# Side-chain changes in a minibinder against a dioxygenase LigA domain protein

The target was a bacterial extradiol ring-cleavage dioxygenase LigAB LigA subunit domain-containing protein.

Target sequence: MSSYALEKAMWTVGTSPEEAQKFRQSPVTYAEQFNLDADEKVSLATLAVGDMARRGASTLLLLMGFMAVHGPGGMGEYLQRMNKK

Starting binder sequence: SEDEARAFLRIKDEIYSAYPKAPDKIKNLIKDAKKKGLSPKEILKELADFFAHESPEVRSFFEVMEKNASDKTKELFLDILLQ

Here is the predicted structure of the unmutated complex.
Amino acid sequence: MSSYALEKAMWTVGTSPEEAQKFRQSPVTYAEQFNLDADEKVSLATLAVGDMARRGASTLLLLMGFMAVHGPGGMGEYLQRMNKK
Amino acid sequence: SEDEARAFLRIKDEIYSAYPKAPDKIKNLIKDAKKKGLSPKEILKELADFFAHESPEVRSFFEVMEKNASDKTKELFLDILLQ
Repeated sequence: MSSYALEKAMWTVGTSPEEAQKFRQSPVTYAEQFNLDADEKVSLATLAVGDMARRGASTLLLLMGFMAVHGPGGMGEYLQRMNKK
Repeated sequence: SEDEARAFLRIKDEIYSAYPKAPDKIKNLIKDAKKKGLSPKEILKELADFFAHESPEVRSFFEVMEKNASDKTKELFLDILLQ
């Protein structure tokens, strides 16, 4: 129910280039450090921002983390994934 | 595209729900900036500055849009904020 851990993860990668690089290197391993259940870990590791938003995570924080990890040219991908159910 | 517009409508609803007085202020800022001939990038920068003291999350969102979205994508989002 709570989106807190997903938001914490996306805030962390969105505000630290070093953390974003750690995420890029091993998304599955990176997700393990947050208090996430199995489905949330998959959503985070795959950057399924539409699923994370459906779980209650702020779309603003999701964009910040997504762009930090994905980098230039990722805006279209973010918007596309936001529409997935 | 329609997918982008639908996503931006969700984002607008999140911002406008969290800050009920923001719609009028945002719309006026965008209208005034367009009259001055400001680019979409410049308008997003002013929006980020406007939220600097209101919400670090909203400020950060506008900064990410300003730095990373194409000009066409910026224009679409600004048009949606005006609706």

All structures and effects described here were computed, and none was measured experimentally.

## 1. E14L

As a result of E14L, predicted affinity toward the target fell. The change replaced a carboxylate in binder helix 1 with a hydrophobic side chain. Neither version could be placed reliably on the target, so no contacts explained the loss. The starting design remained the running best.

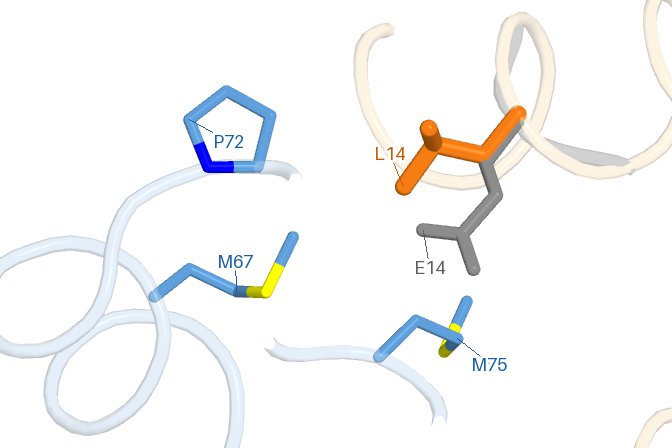
E14L, with the old binder laid onto the new pose, showing the old side chain in gray, the new in orange and target Met67, Pro72 and Met75 in blue. These views use one predicted model apiece and draw its polar contacts as dashes; the discussion ignores those that don't recur across predictions.

## 2. A7H+E57W

Introduced into the running best, A7H+E57W produced a predicted gain in binding. A well-defined complex emerged, with binder His7 (helix 1) against target Leu79 and Met82, and binder Trp57 (helix 4) against target Trp11 and Leu61. The rings plausibly covered hydrophobic surface better than alanine and glutamate had, although this step did not separate their contributions. Both were kept.

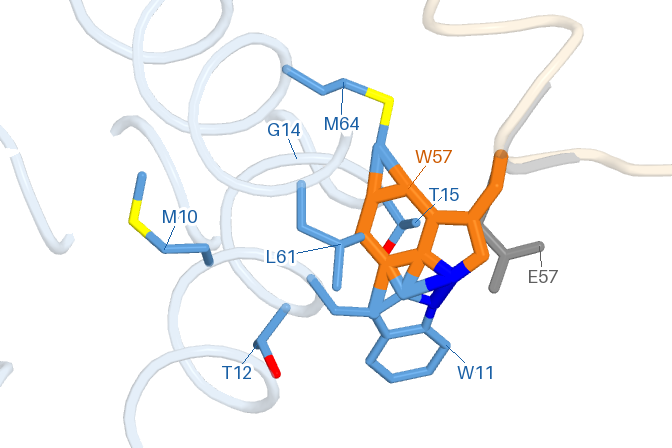
E57W, with the old binder laid onto the new pose, near target residues including Trp11, Thr15, Leu61 and Met64.

## 3. F61Y

In the presence of F61Y, modelled binding appeared greatly diminished. Binder Phe61, in helix 4, had rested on target Leu60 and Leu63, whereas the tyrosine variant had no dependable placement. Burying a hydroxyl among leucines, whose side chains cannot hydrogen-bond, was probably costly. Phenylalanine was retained.

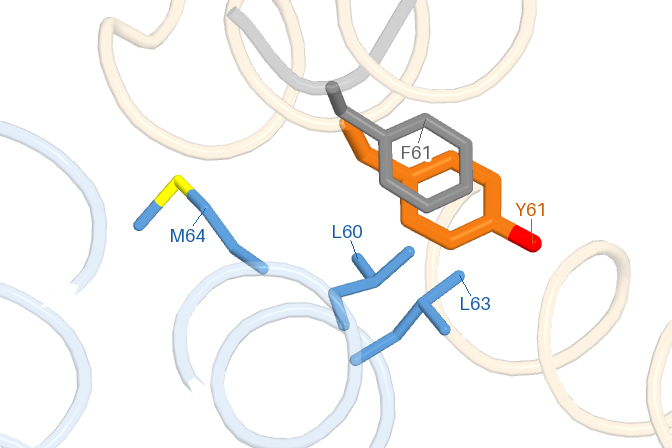
F61Y beside target Leu60, Leu63 and Met64.

## 4. H7A

The model indicated that H7A severely weakened the interface. The reversion removed the ring that had met target Leu79 and Met82, and the complex became uncertain again. Binder Trp57 alone was therefore insufficient to define the predicted arrangement, and His7 stayed.

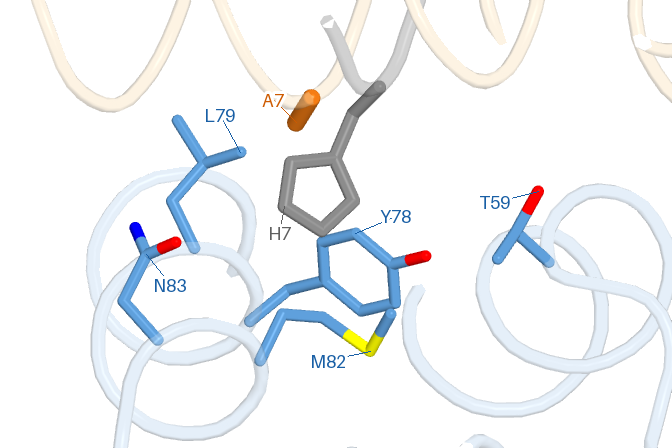
H7A with target Thr59, Tyr78, Leu79, Met82 and Asn83.

## 5. F61V+N68Q

Carrying F61V+N68Q, the binder was predicted to bind far worse than the running best. In binder helix 4, Phe61 had contacted target Leu60 and Leu63, and Asn68 had contacted target Met67. The variant lacked a reliable orientation. Valine may have been too small to cover the leucines, but the longer glutamine could also have contributed. Both were discarded.

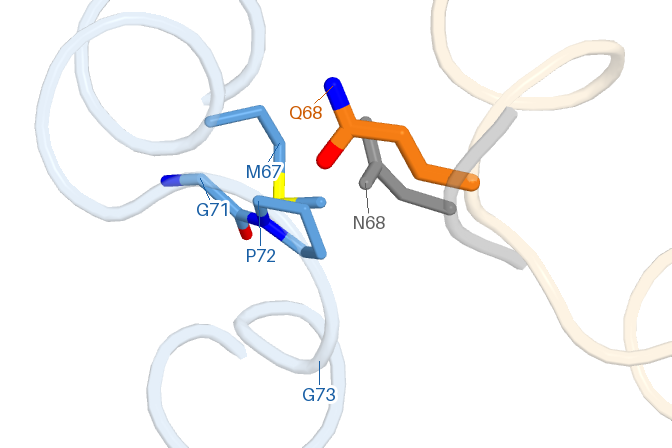
N68Q with target Met67, Gly71, Pro72 and Gly73.

## 6. H7M

As a result of H7M, computed affinity declined. Methionine might seem suited to target Leu79 and Met82, which histidine had touched, yet no convincing complex formed. Its flexible chain possibly provided a less definite shape to pack against. The change was dropped.

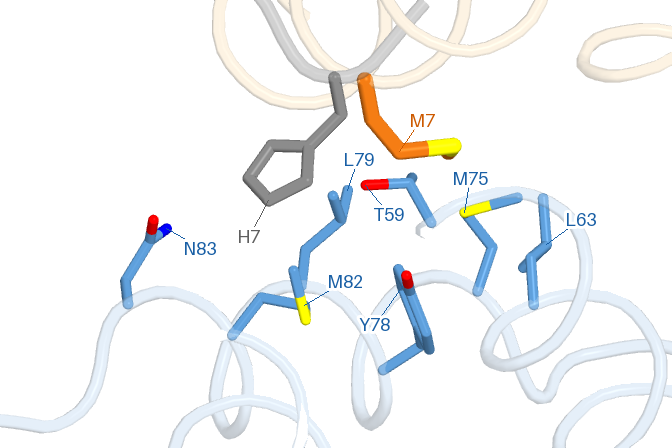
H7M among target residues including Tyr78, Leu79 and Met82.

## 7. D3H+F61Y

Introduced into the running best, D3H+F61Y produced a large loss in predicted binding. Binder Asp3, in helix 1, had hydrogen-bonded to target Asn83, and binder Phe61 had covered target Leu60 and Leu63. The variant could not be positioned with confidence and was rejected. Because F61Y alone had behaved similarly, the effect of D3H remained unresolved.

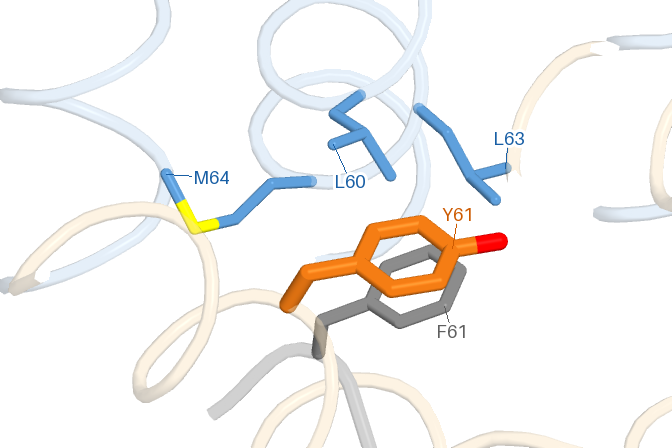
F61Y with target Leu60, Leu63 and Met64.

## 8. H7V

In the presence of H7V, modelled binding appeared enhanced. Binder Val7 lay against target Tyr78 instead of Leu79 and Met82. Binder Phe8 also gained contact with target Met75, and binder Arg10 with target Thr59. Compact, branched valine may have seated helix 1 better than histidine, while offering more surface than alanine and less flexibility than methionine. It was carried forward.

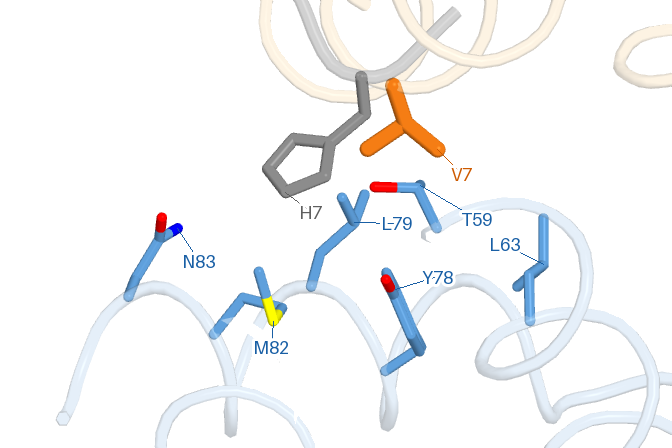
H7V among target residues including Thr59, Tyr78, Leu79 and Met82.

## 9. P56E+F77L

According to the model, P56E+F77L strengthened the interface. Binder Glu56, in helix 4, reached target Trp11, whereas proline had made no lasting contact. Position 77, in binder helix 5, had no consistent target partner before or after. Binder Met65, Asn68 and Thr73 gained contacts with target Leu63, Gly71 and Met75, respectively. Either a freer backbone or altered internal packing could have adjusted these helices. Both changes were kept.

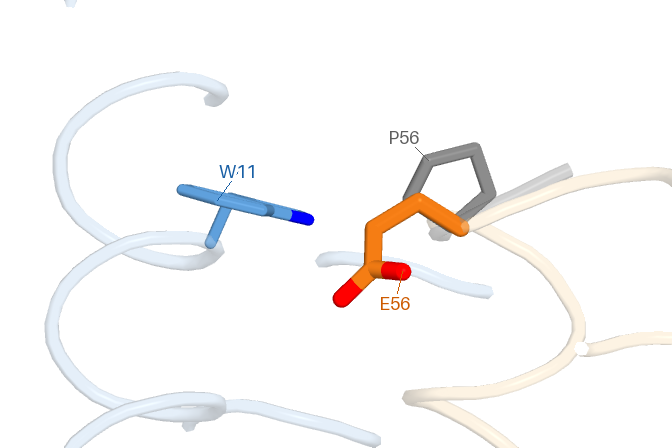
P56E beside target Trp11.

## 10. S60A

Carrying S60A, the binder was expected to bind much like the running best. In binder helix 4, serine had grazed target Trp11, Thr15 and Met64, while alanine settled against Trp11. Binder Trp57 gained target Trp11 but lost Leu61, so the shifts may have cancelled. The change was not adopted.

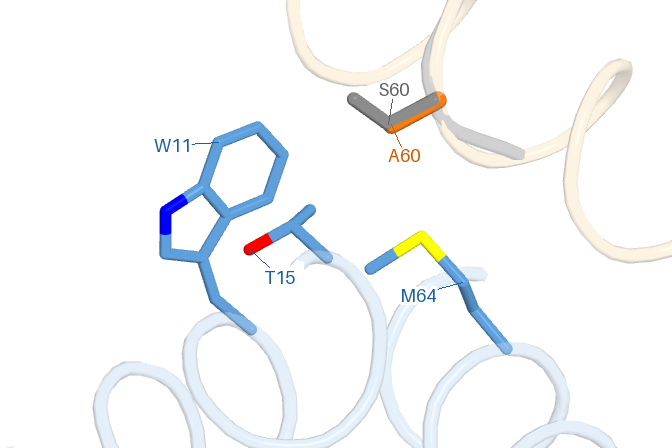
S60A with target Trp11, Thr15 and Met64.

## 11. E4M

As a result of E4M, predicted affinity decreased. Both side chains, in binder helix 1, contacted target Met75 and Leu79, and binder Trp57 added a contact with target Trp11. The contacts thus did not explain the loss. Glutamate was retained.

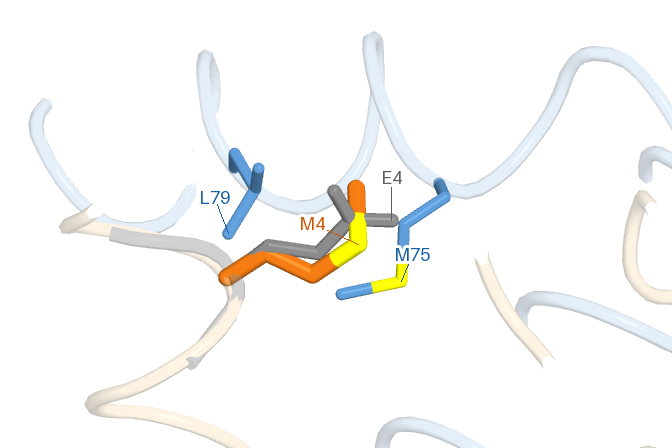
E4M beside target Met75 and Leu79.

## 12. D32E

Introduced into the running best, D32E produced no net change in computed binding. The substitution preserved the charge at a site in binder helix 2 that did not regularly touch the target. Binder Trp57 exchanged target Leu61 for Trp11 without evident benefit, and the running best stood.

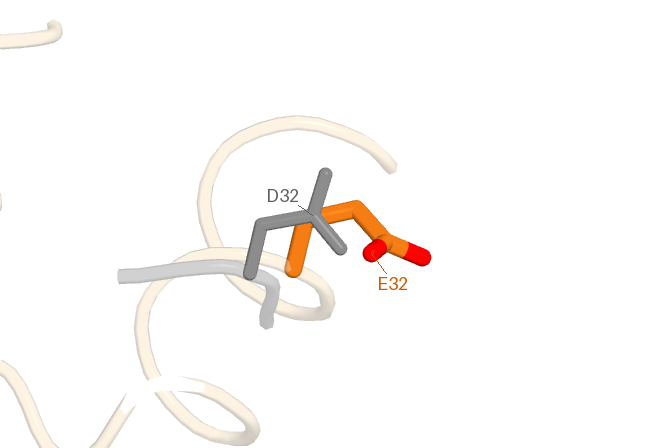
D32E, with no target residue close enough to be drawn.

## 13. W57I

In the presence of W57I, predicted binding appeared enhanced. Binder Trp57 had by then lain against target Leu60 and Leu61, whereas isoleucine only brushed these residues, Trp11 and Met64. Binder Glu14 also lost its packing against target Thr59. These lighter contacts did not account for the gain, although a smaller aliphatic group may have been easier to accommodate. Isoleucine was kept.

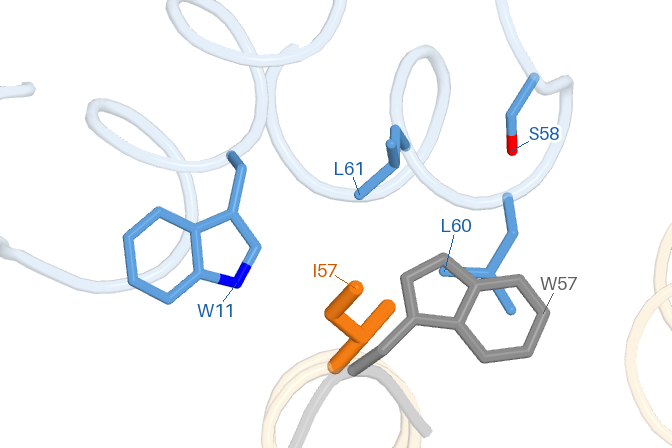
W57I with target Trp11, Ser58, Leu60 and Leu61.

## 14. S60A

The model indicated that S60A now strengthened the interface. Serine had skimmed target Thr15 and Met64, while alanine sat against Thr15, and binder Met65 gained target Met67. Binder Glu4, Glu56 and Asn68 lost packing with target Leu79, Trp11 and Met67, respectively. Only W57I distinguished this background from that of step 10, suggesting that the methyl group's benefit depended on a smaller neighbor one helical turn away. Alanine was carried forward.

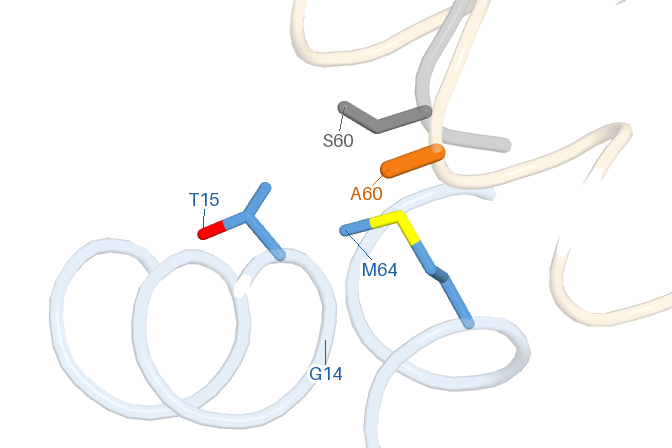
S60A with target Gly14, Thr15 and Met64.

## 15. I57H

Carrying I57H, the binder was predicted to bind worse than the running best. Binder Ile57 had rested on target Trp11, and histidine touched both Trp11 and Leu61. Binder Ala60 shifted from target Thr15 to Trp11, which binder Glu56 also regained, and binder Asn68 replaced Met65 against target Met67. The polar ring may have disturbed the fit reached in step 14, and it was rejected despite the added contacts.

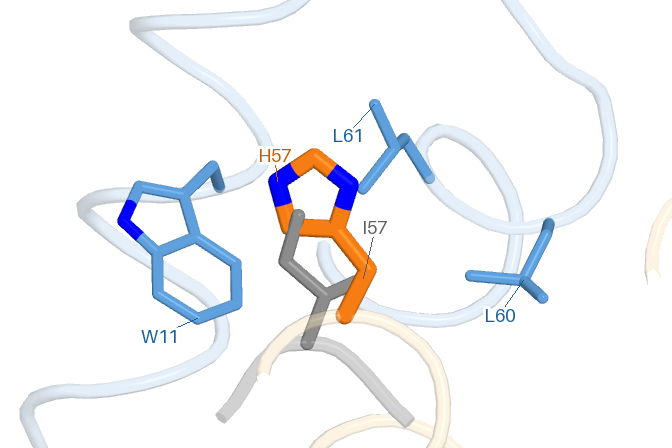
I57H with target Trp11, Leu60 and Leu61.

## 16. E56Q

As a result of E56Q, computed affinity fell sharply. Binder Glu56 had lightly touched target Trp11 and Thr15, and glutamine grazed only Trp11. Binder Ala60 lost target Thr15, and binder Met65 lost target Met67. The similar size of the two side chains suggested a role for charge, although no salt bridge was seen to explain so large an effect. Glutamate was retained.

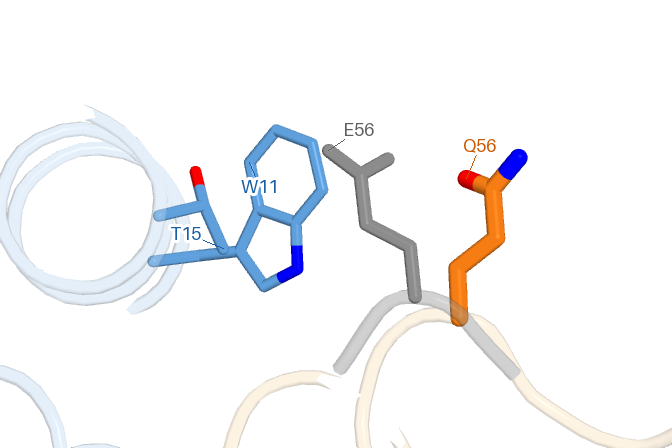
E56Q beside target Trp11 and Thr15.

## Final design and target preferences

The best design came from step 14. It carried A7V+P56E+E57I+S60A+F77L relative to the start, formed a confidently modelled complex and was predicted to bind far better.

Final binder sequence: SEDEARVFLRIKDEIYSAYPKAPDKIKNLIKDAKKKGLSPKEILKELADFFAHESEIVRAFFEVMEKNASDKTKELLLDILLQ

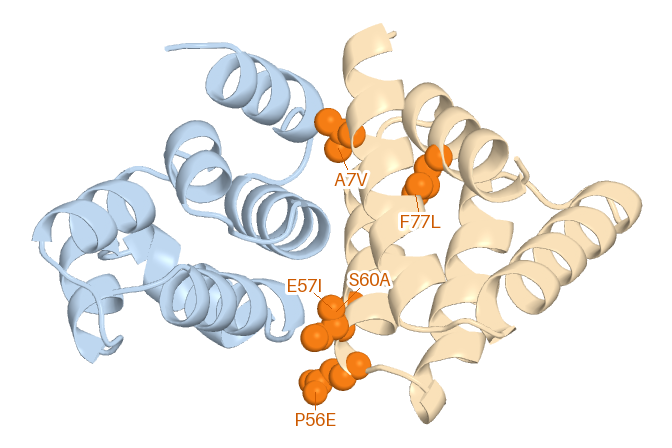
The final complex, with the target in pale blue, the binder in pale orange and side chains that differ from the start as orange spheres.

Binder helices 1 and 4 carried most of the interface. In helix 1, Ile11 and Ile15 met target Leu60, while binder Glu14 hydrogen-bonded to target Ser58 and the backbone of Thr59 and Leu60. Binder Glu4, Val7 and Phe8, with Thr73 of helix 5, gathered around target Met75. In helix 4, Phe61, Val64 and Met65 together covered target Leu60, Leu63, Met64, Met67 and Ala68.

The predictions favored closely fitting nonpolar side chains on the binder: valine at 7 against target Met75 and Tyr78, isoleucine at 57 against target Trp11, an accompanying alanine at 60 against target Thr15, and phenylalanine at 61. They also favored glutamate at binder positions 4 and 56 and, on less certain structural evidence, at 14. They disfavored alanine or methionine at 7, rings in place of isoleucine at 57, a hydroxyl on the ring at 61, and the uncharged replacements tried for those glutamates.